# Minibinder variants against a Streptomyces EF-hand protein

The target was an EF-hand domain-containing protein from Streptomyces.

Target sequence: MSLSDYQQKIADRFHTFDQDGDGAVSVADFEGLAQSVLREYALAPTTPKGKALISAARKFGQDLVALADANGDGEVDQEEFVNAASTRLRNNPEGLTKLVRPWATAVLAVADADGDGQVTVAEWARMLRAMRATPERAQAKAEAIDADGDGTVSVDEVLATIVAFYTTDEPAHEFAAAR

Starting binder: SEELRRAAIKAGEELETSIIQNIVAVENAAAHVASLEDPEEREEARRWYAEVLEEQKQLTARYYERFMELRRRAQ

The two are predicted to dock like this:
């Protein structure tokens, strides 16, 4: 079966979520990602930011499974993920925004190293690396998401990038999404 | 070669960043542990930070070895 360019982009993204390589993604994978980020930032899960990140990861994982898990086994395989993205996310930017905003907000709060409410391009590049983005692409992706060139990254800029990734046919390398 | 020298400089910058991040992590861990009033929460946080800071120290050691390897090859 050949995949469209969109479907191949989404399938490639699925493999970034499937950290143990078993062909399936679950709530535990997103919680594990959040725990991995907290370890890299040495930010305990019991801090306010740590609690928020874990809670947002669990919620996102639960919502994704509810959206894509056709057989109800609590896991999403590549075919289910690509199908859900193609049929439920591709033409639903508002729903996608609501799905990911709590996650994006929590991630930016962790990335904000000095807590001043502003996340720099460099801080976002560090977060992209923590979420397993390649180092070579993390800086470029962080620079691309700063649409107004002001040197900072906002929740709305992150959301716009994620929404564009799932709602257009543009190649993956043009997006600086956490996922 | 020039390529190896550039790689060694980049590796040195990565090592320095890792060291600075570890210093900040130690300070933040101490502050967070000190802020906890419940002894059980405090001990759990100490164990978590001990594990995490050791992981970061091992990572910094790998950055150090990478830097030293590249510097040696660039000479």

All structures and binding outcomes described here came from computation, and none was measured.

## Target R126 and the A42–T47 stretch

The first variant carried Q21H, in binder helix 1, and the modelled interaction got stronger. Both the glutamine and the histidine lay against target R126, so the contacts did not explain the gain, although a flat imidazole ring may suit the flat guanidinium group of arginine. This variant became the current lead.

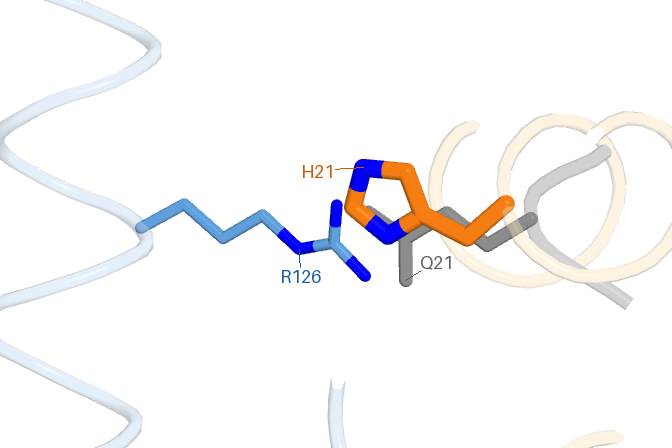
Q21H beside target R126, with the old side chain in gray, the new one in orange and the target in blue. Each close-up shows one of several predicted models, with close polar atoms joined by dashes; the description keeps to bonds found in a majority of the models.

H32Y, further along helix 1, made the predicted interaction much weaker. H32 had rested on target loop residue T47, whereas the tyrosine covered A44, T46 and T47 and hydrogen-bonded to the backbone and side chain of T46. Binder H21 also gained a hydrogen bond to target R126, and binder Y49 one to the target's A42 backbone. These added contacts gave no reason for the decline, and H32 stayed.

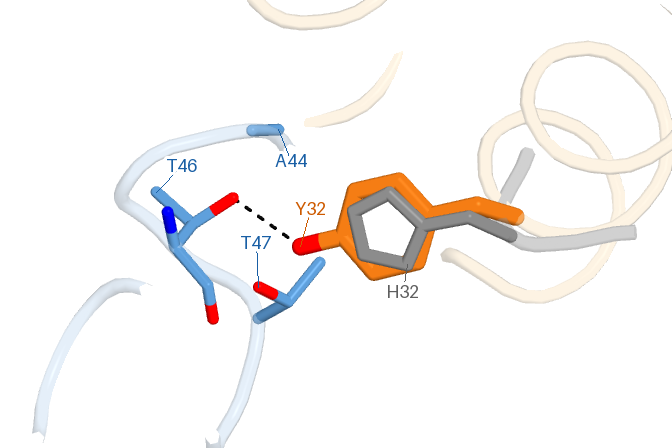
H32Y with target A44, T46 and T47.

With V52Y, in helix 2, the modelled interaction weakened sharply. The tyrosine kept the valine's contacts with target R39 and A42 and added a hydrogen bond to the R39 backbone. New contacts appeared elsewhere, including a salt bridge from binder E41 to target K51, but binder H21 left target R126 and binder Q56 lost its hydrogen bond to the target's E40 backbone. The large ring probably shifted the binder in a spot better sized for valine, which was retained.

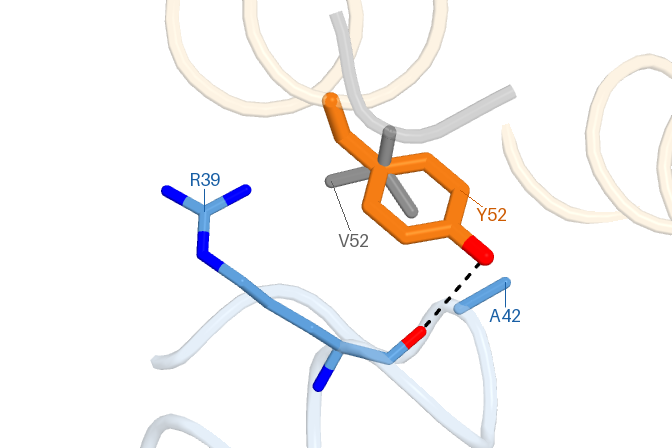
V52Y with target R39 and A42.

## Along helix 1

E16I and H21E together gave a weaker predicted interaction. Binder position 16 had no lasting contact with the target as either residue. E21 stayed against target R126 and formed a salt bridge with it, yet this charge pair did not make up for whatever was lost. The variant could not separate the two mutations, and neither was kept.

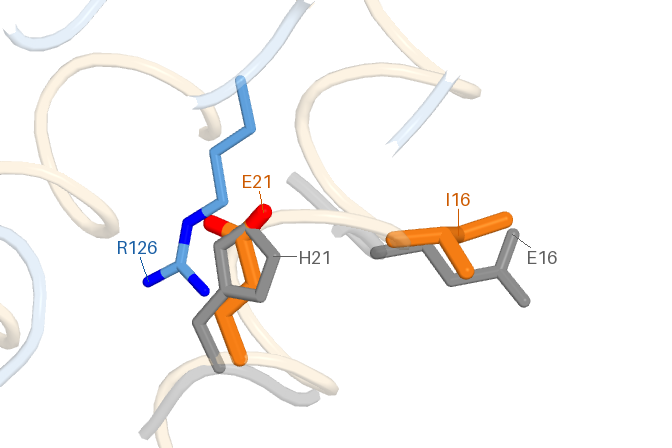
H21E and E16I, with target R126.

The next variant combined K10M and A25F, and the computed interaction became far weaker. Binder K10 had not engaged the target, while A25 had only grazed target A42. The variant could not be placed reliably on the target, so no new contacts could be read. A phenyl ring may have been too large for the space beside A42, but K10M could also have contributed. Both were dropped.

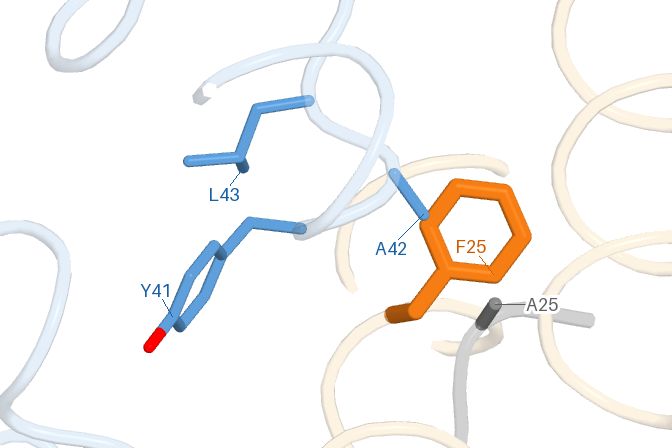
A25F with target Y41, A42 and L43.

## Helix 2 and target residues L38–P45

Pairing E55K with Q56N weakened the modelled interaction greatly. Binder E55 had formed a salt bridge with target R39, and the lysine made no consistent contact. The shorter N56 only brushed target E40 and A42, losing the glutamine's hydrogen bond to the E40 backbone. Either loss could have mattered, despite a new hydrogen bond from binder H21 to target R126. The current lead was unchanged.

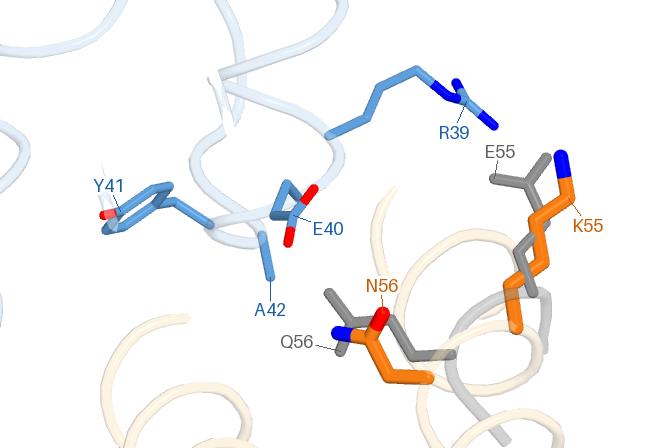
Q56N and E55K with target R39, E40, Y41 and A42.

Q56K, made alone, strengthened the predicted interaction. The lysine preserved the hydrogen bond to the backbone of target E40, although its charge came near that of target R126. Binder W48 picked up contact with target L38, and binder Y49 hydrogen-bonded to the target's A44 backbone. A long, positive donor plausibly suited the exposed carbonyls at the end of this target helix. The current lead now carried Q21H and Q56K.

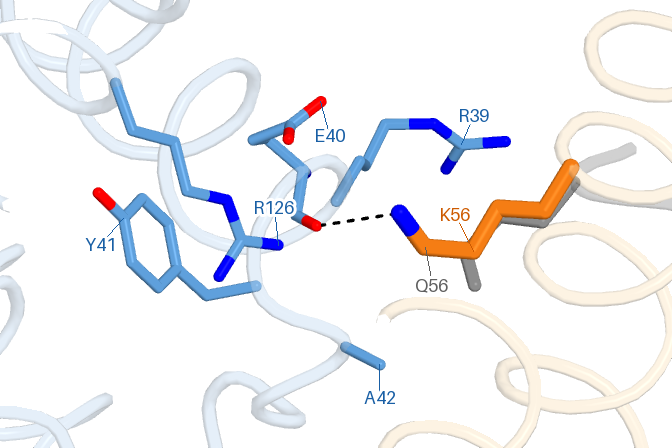
Q56K with target R39, E40, Y41, A42 and R126.

The modelled interaction got weaker with W48Y. The binder's tryptophan had spanned target L38, R39, A42, L43, A44 and P45, where the helix runs into the loop. Tyrosine reached only L43 through P45, adding a hydrogen bond to the L43 backbone. Binder K56 gained a salt bridge with target E40, while binder H32 lost the contact it had with target T46 in the current lead. The broad indole probably covered this largely nonpolar patch better, and it stayed.

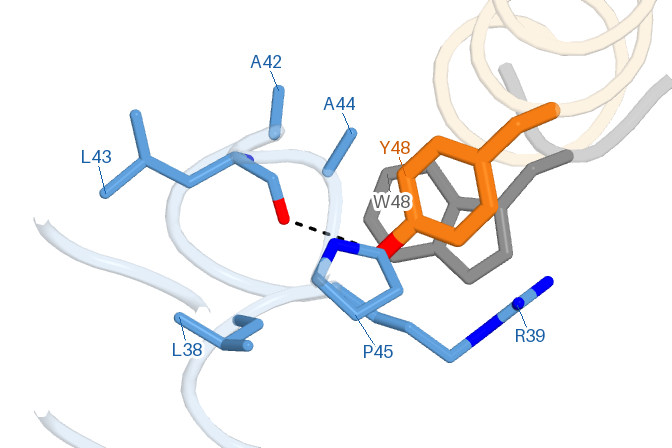
W48Y with target L38, R39, A42, L43, A44 and P45.

A variant with E55R and K56R also had a weaker computed interaction. At binder position 55, the salt bridge with target R39 gave way to two positive charges side by side. R56 traded the lysine's backbone hydrogen bond for a salt bridge with target E40 and remained near target R126, to which binder H21 now hydrogen-bonded. Repulsion at R39 was a plausible cause, though the mutations were not separated. Neither was carried forward.

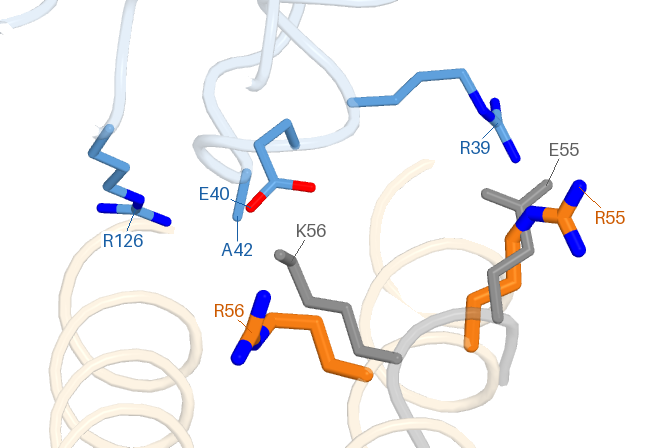
K56R and E55R with target R39, E40, A42 and R126.

## Binder positions 32 and 21

H32Y was tried again, now alongside K56, and left the modelled interaction essentially unchanged. The histidine had touched target T46 and T47, and the tyrosine once more extended to A44 and hydrogen-bonded to T46. Binder N28 and Y49 both gained hydrogen bonds to the target's A42 backbone. The contacts did not show why the mutation was so much less costly in this background. The current lead kept H32.

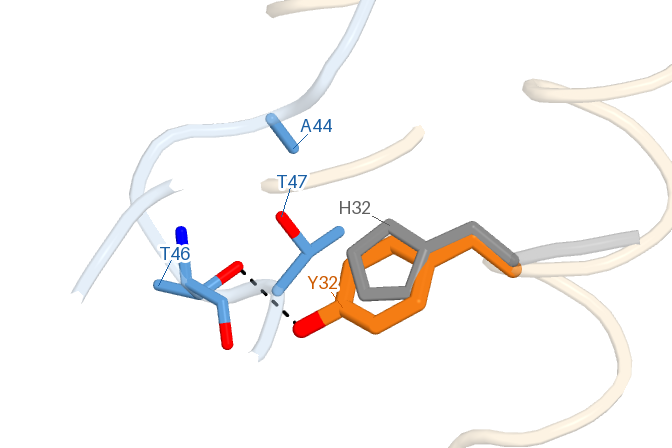
H32Y with target A44, T46 and T47.

On its own, H21E produced a much weaker predicted interaction. Like the histidine, the glutamate lay against target R126, and it added a salt bridge there, but it also sat close to the negative charge of target E40. Binder H32 lost contact with target T46. Repulsion may have offset the new charge pair, and the mutation was discarded.

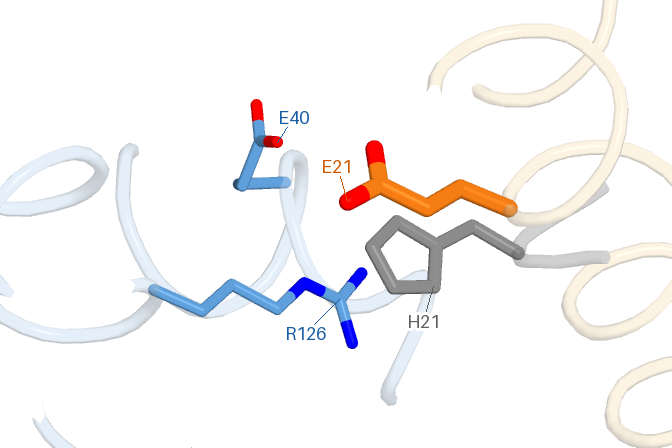
H21E with target E40 and R126.

H21D likewise weakened the modelled interaction by a wide margin. The aspartate formed a salt bridge with target R126 but no longer lay against it, and binder H32 again lost target T46. No repulsion with target E40 was seen, so that could not account for both acids. More likely, this position benefited from the histidine ring itself, which was kept.

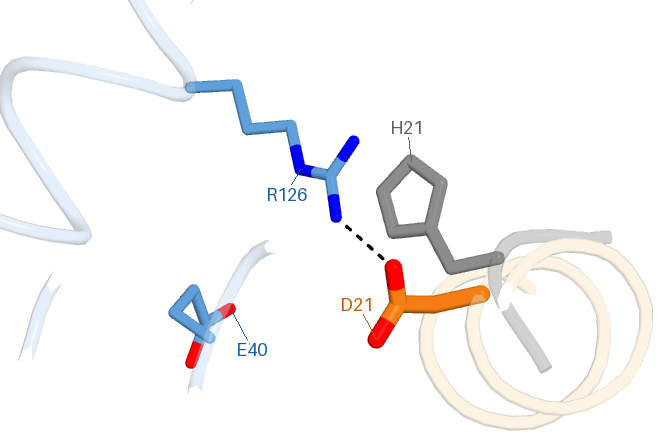
H21D with target E40 and R126.

## The target's arginines, R39 and R126

When E51D was combined with E55Y in helix 2, the predicted interaction got weaker. Binder E51 had only skimmed target R39, and the shorter aspartate fell out of contact. Y55 leaned on R39 but could not replace the glutamate's salt bridge. The contact from binder H32 to target T46 and the hydrogen bond from binder Y49 to the target's A44 backbone also disappeared. Both mutations were set aside.

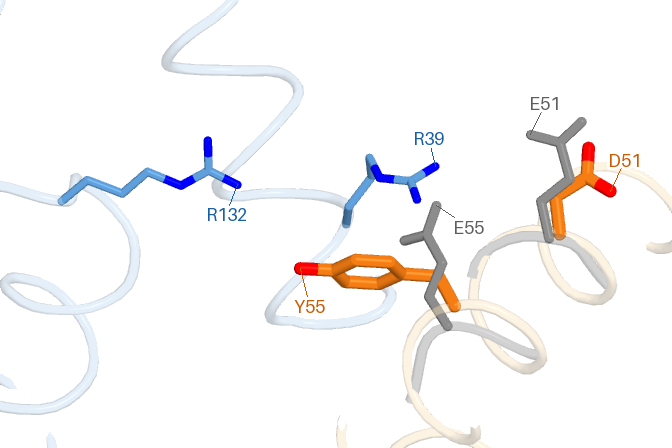
E55Y and E51D with target R39 and R132.

E55F alone gave a weaker modelled interaction too. The phenylalanine found no stable partner on the target, the salt bridge with R39 was gone, and binder H32 and Y49 suffered the same losses as in the previous variant. Every variant that replaced E55 had fared worse, suggesting that its negative charge was useful. E55 remained.

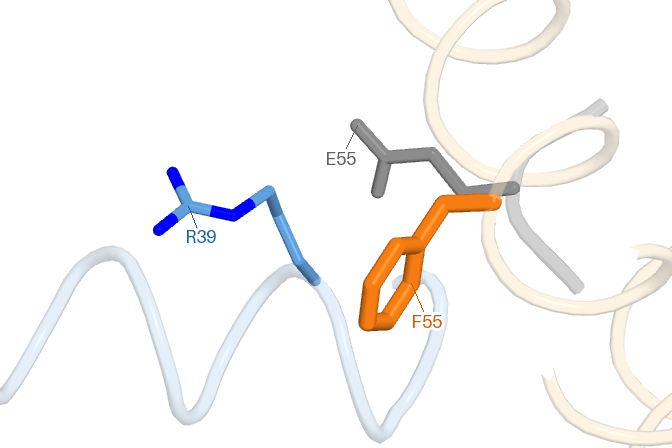
E55F with target R39.

V24E and H32Y, both in helix 1, together made the modelled interaction stronger. Binder V24 had made no persistent contact, whereas E24 formed a salt bridge with target R126. Y32 made the same loop contacts as before. Binder N28 hydrogen-bonded to the backbone of target Y41 and A42, and binder Y49 to that of A42. Since H32Y alone had made little difference to the same lead, the gain probably depended on V24E, though whether it needed the tyrosine was untested. Both were kept.

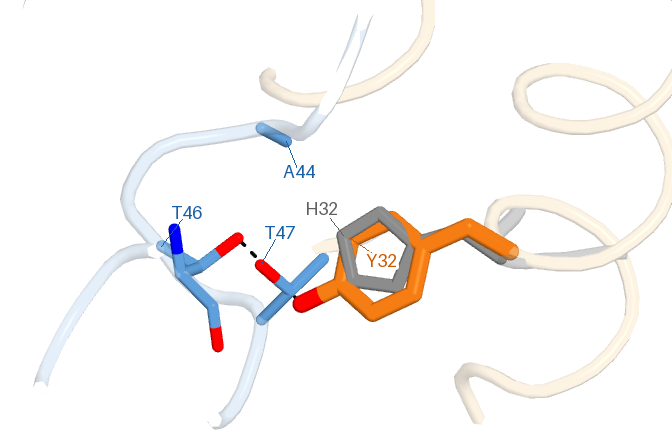
H32Y with target A44, T46 and T47.

## The resulting complex

The best design carried Q21H, V24E, H32Y and Q56K. Its predicted interaction was far stronger than that of the starting binder, and its interface was modelled with confidence.

Final binder: SEELRRAAIKAGEELETSIIHNIEAVENAAAYVASLEDPEEREEARRWYAEVLEEKKQLTARYYERFMELRRRAQ

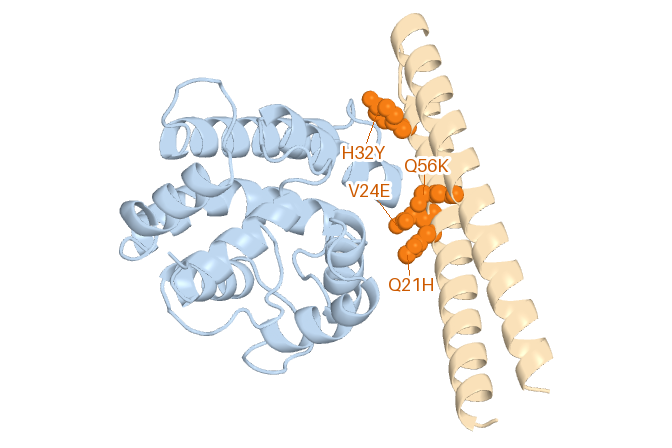
The whole final complex, with the target in pale blue, the binder in pale orange and side chains that differ from the start as orange spheres.

## What the predictions favored

At the target's L38–P45 patch, the predictions favored a broad tryptophan at binder position 48 and a compact valine at 52. Binder N28, Y49 and K56 supplied hydrogen bonds to the target backbone between E40 and A44, with lysine preferred to glutamine at 56. Target R126 was best met by histidine at binder position 21 and an acid at 24, and target R39 by keeping glutamate at 55. Tyrosine at binder position 32 covered target A44, T46 and T47, but appeared in an improved variant only together with E24.

The predictions argued against acids at binder position 21, tyrosine at 48 or 52, and positive or aromatic residues at 55. With less certainty, they also disfavored a bulky residue at 25 and a short one at 56. Added hydrogen bonds or salt bridges did not by themselves ensure a stronger modelled interaction, particularly when they displaced existing contacts.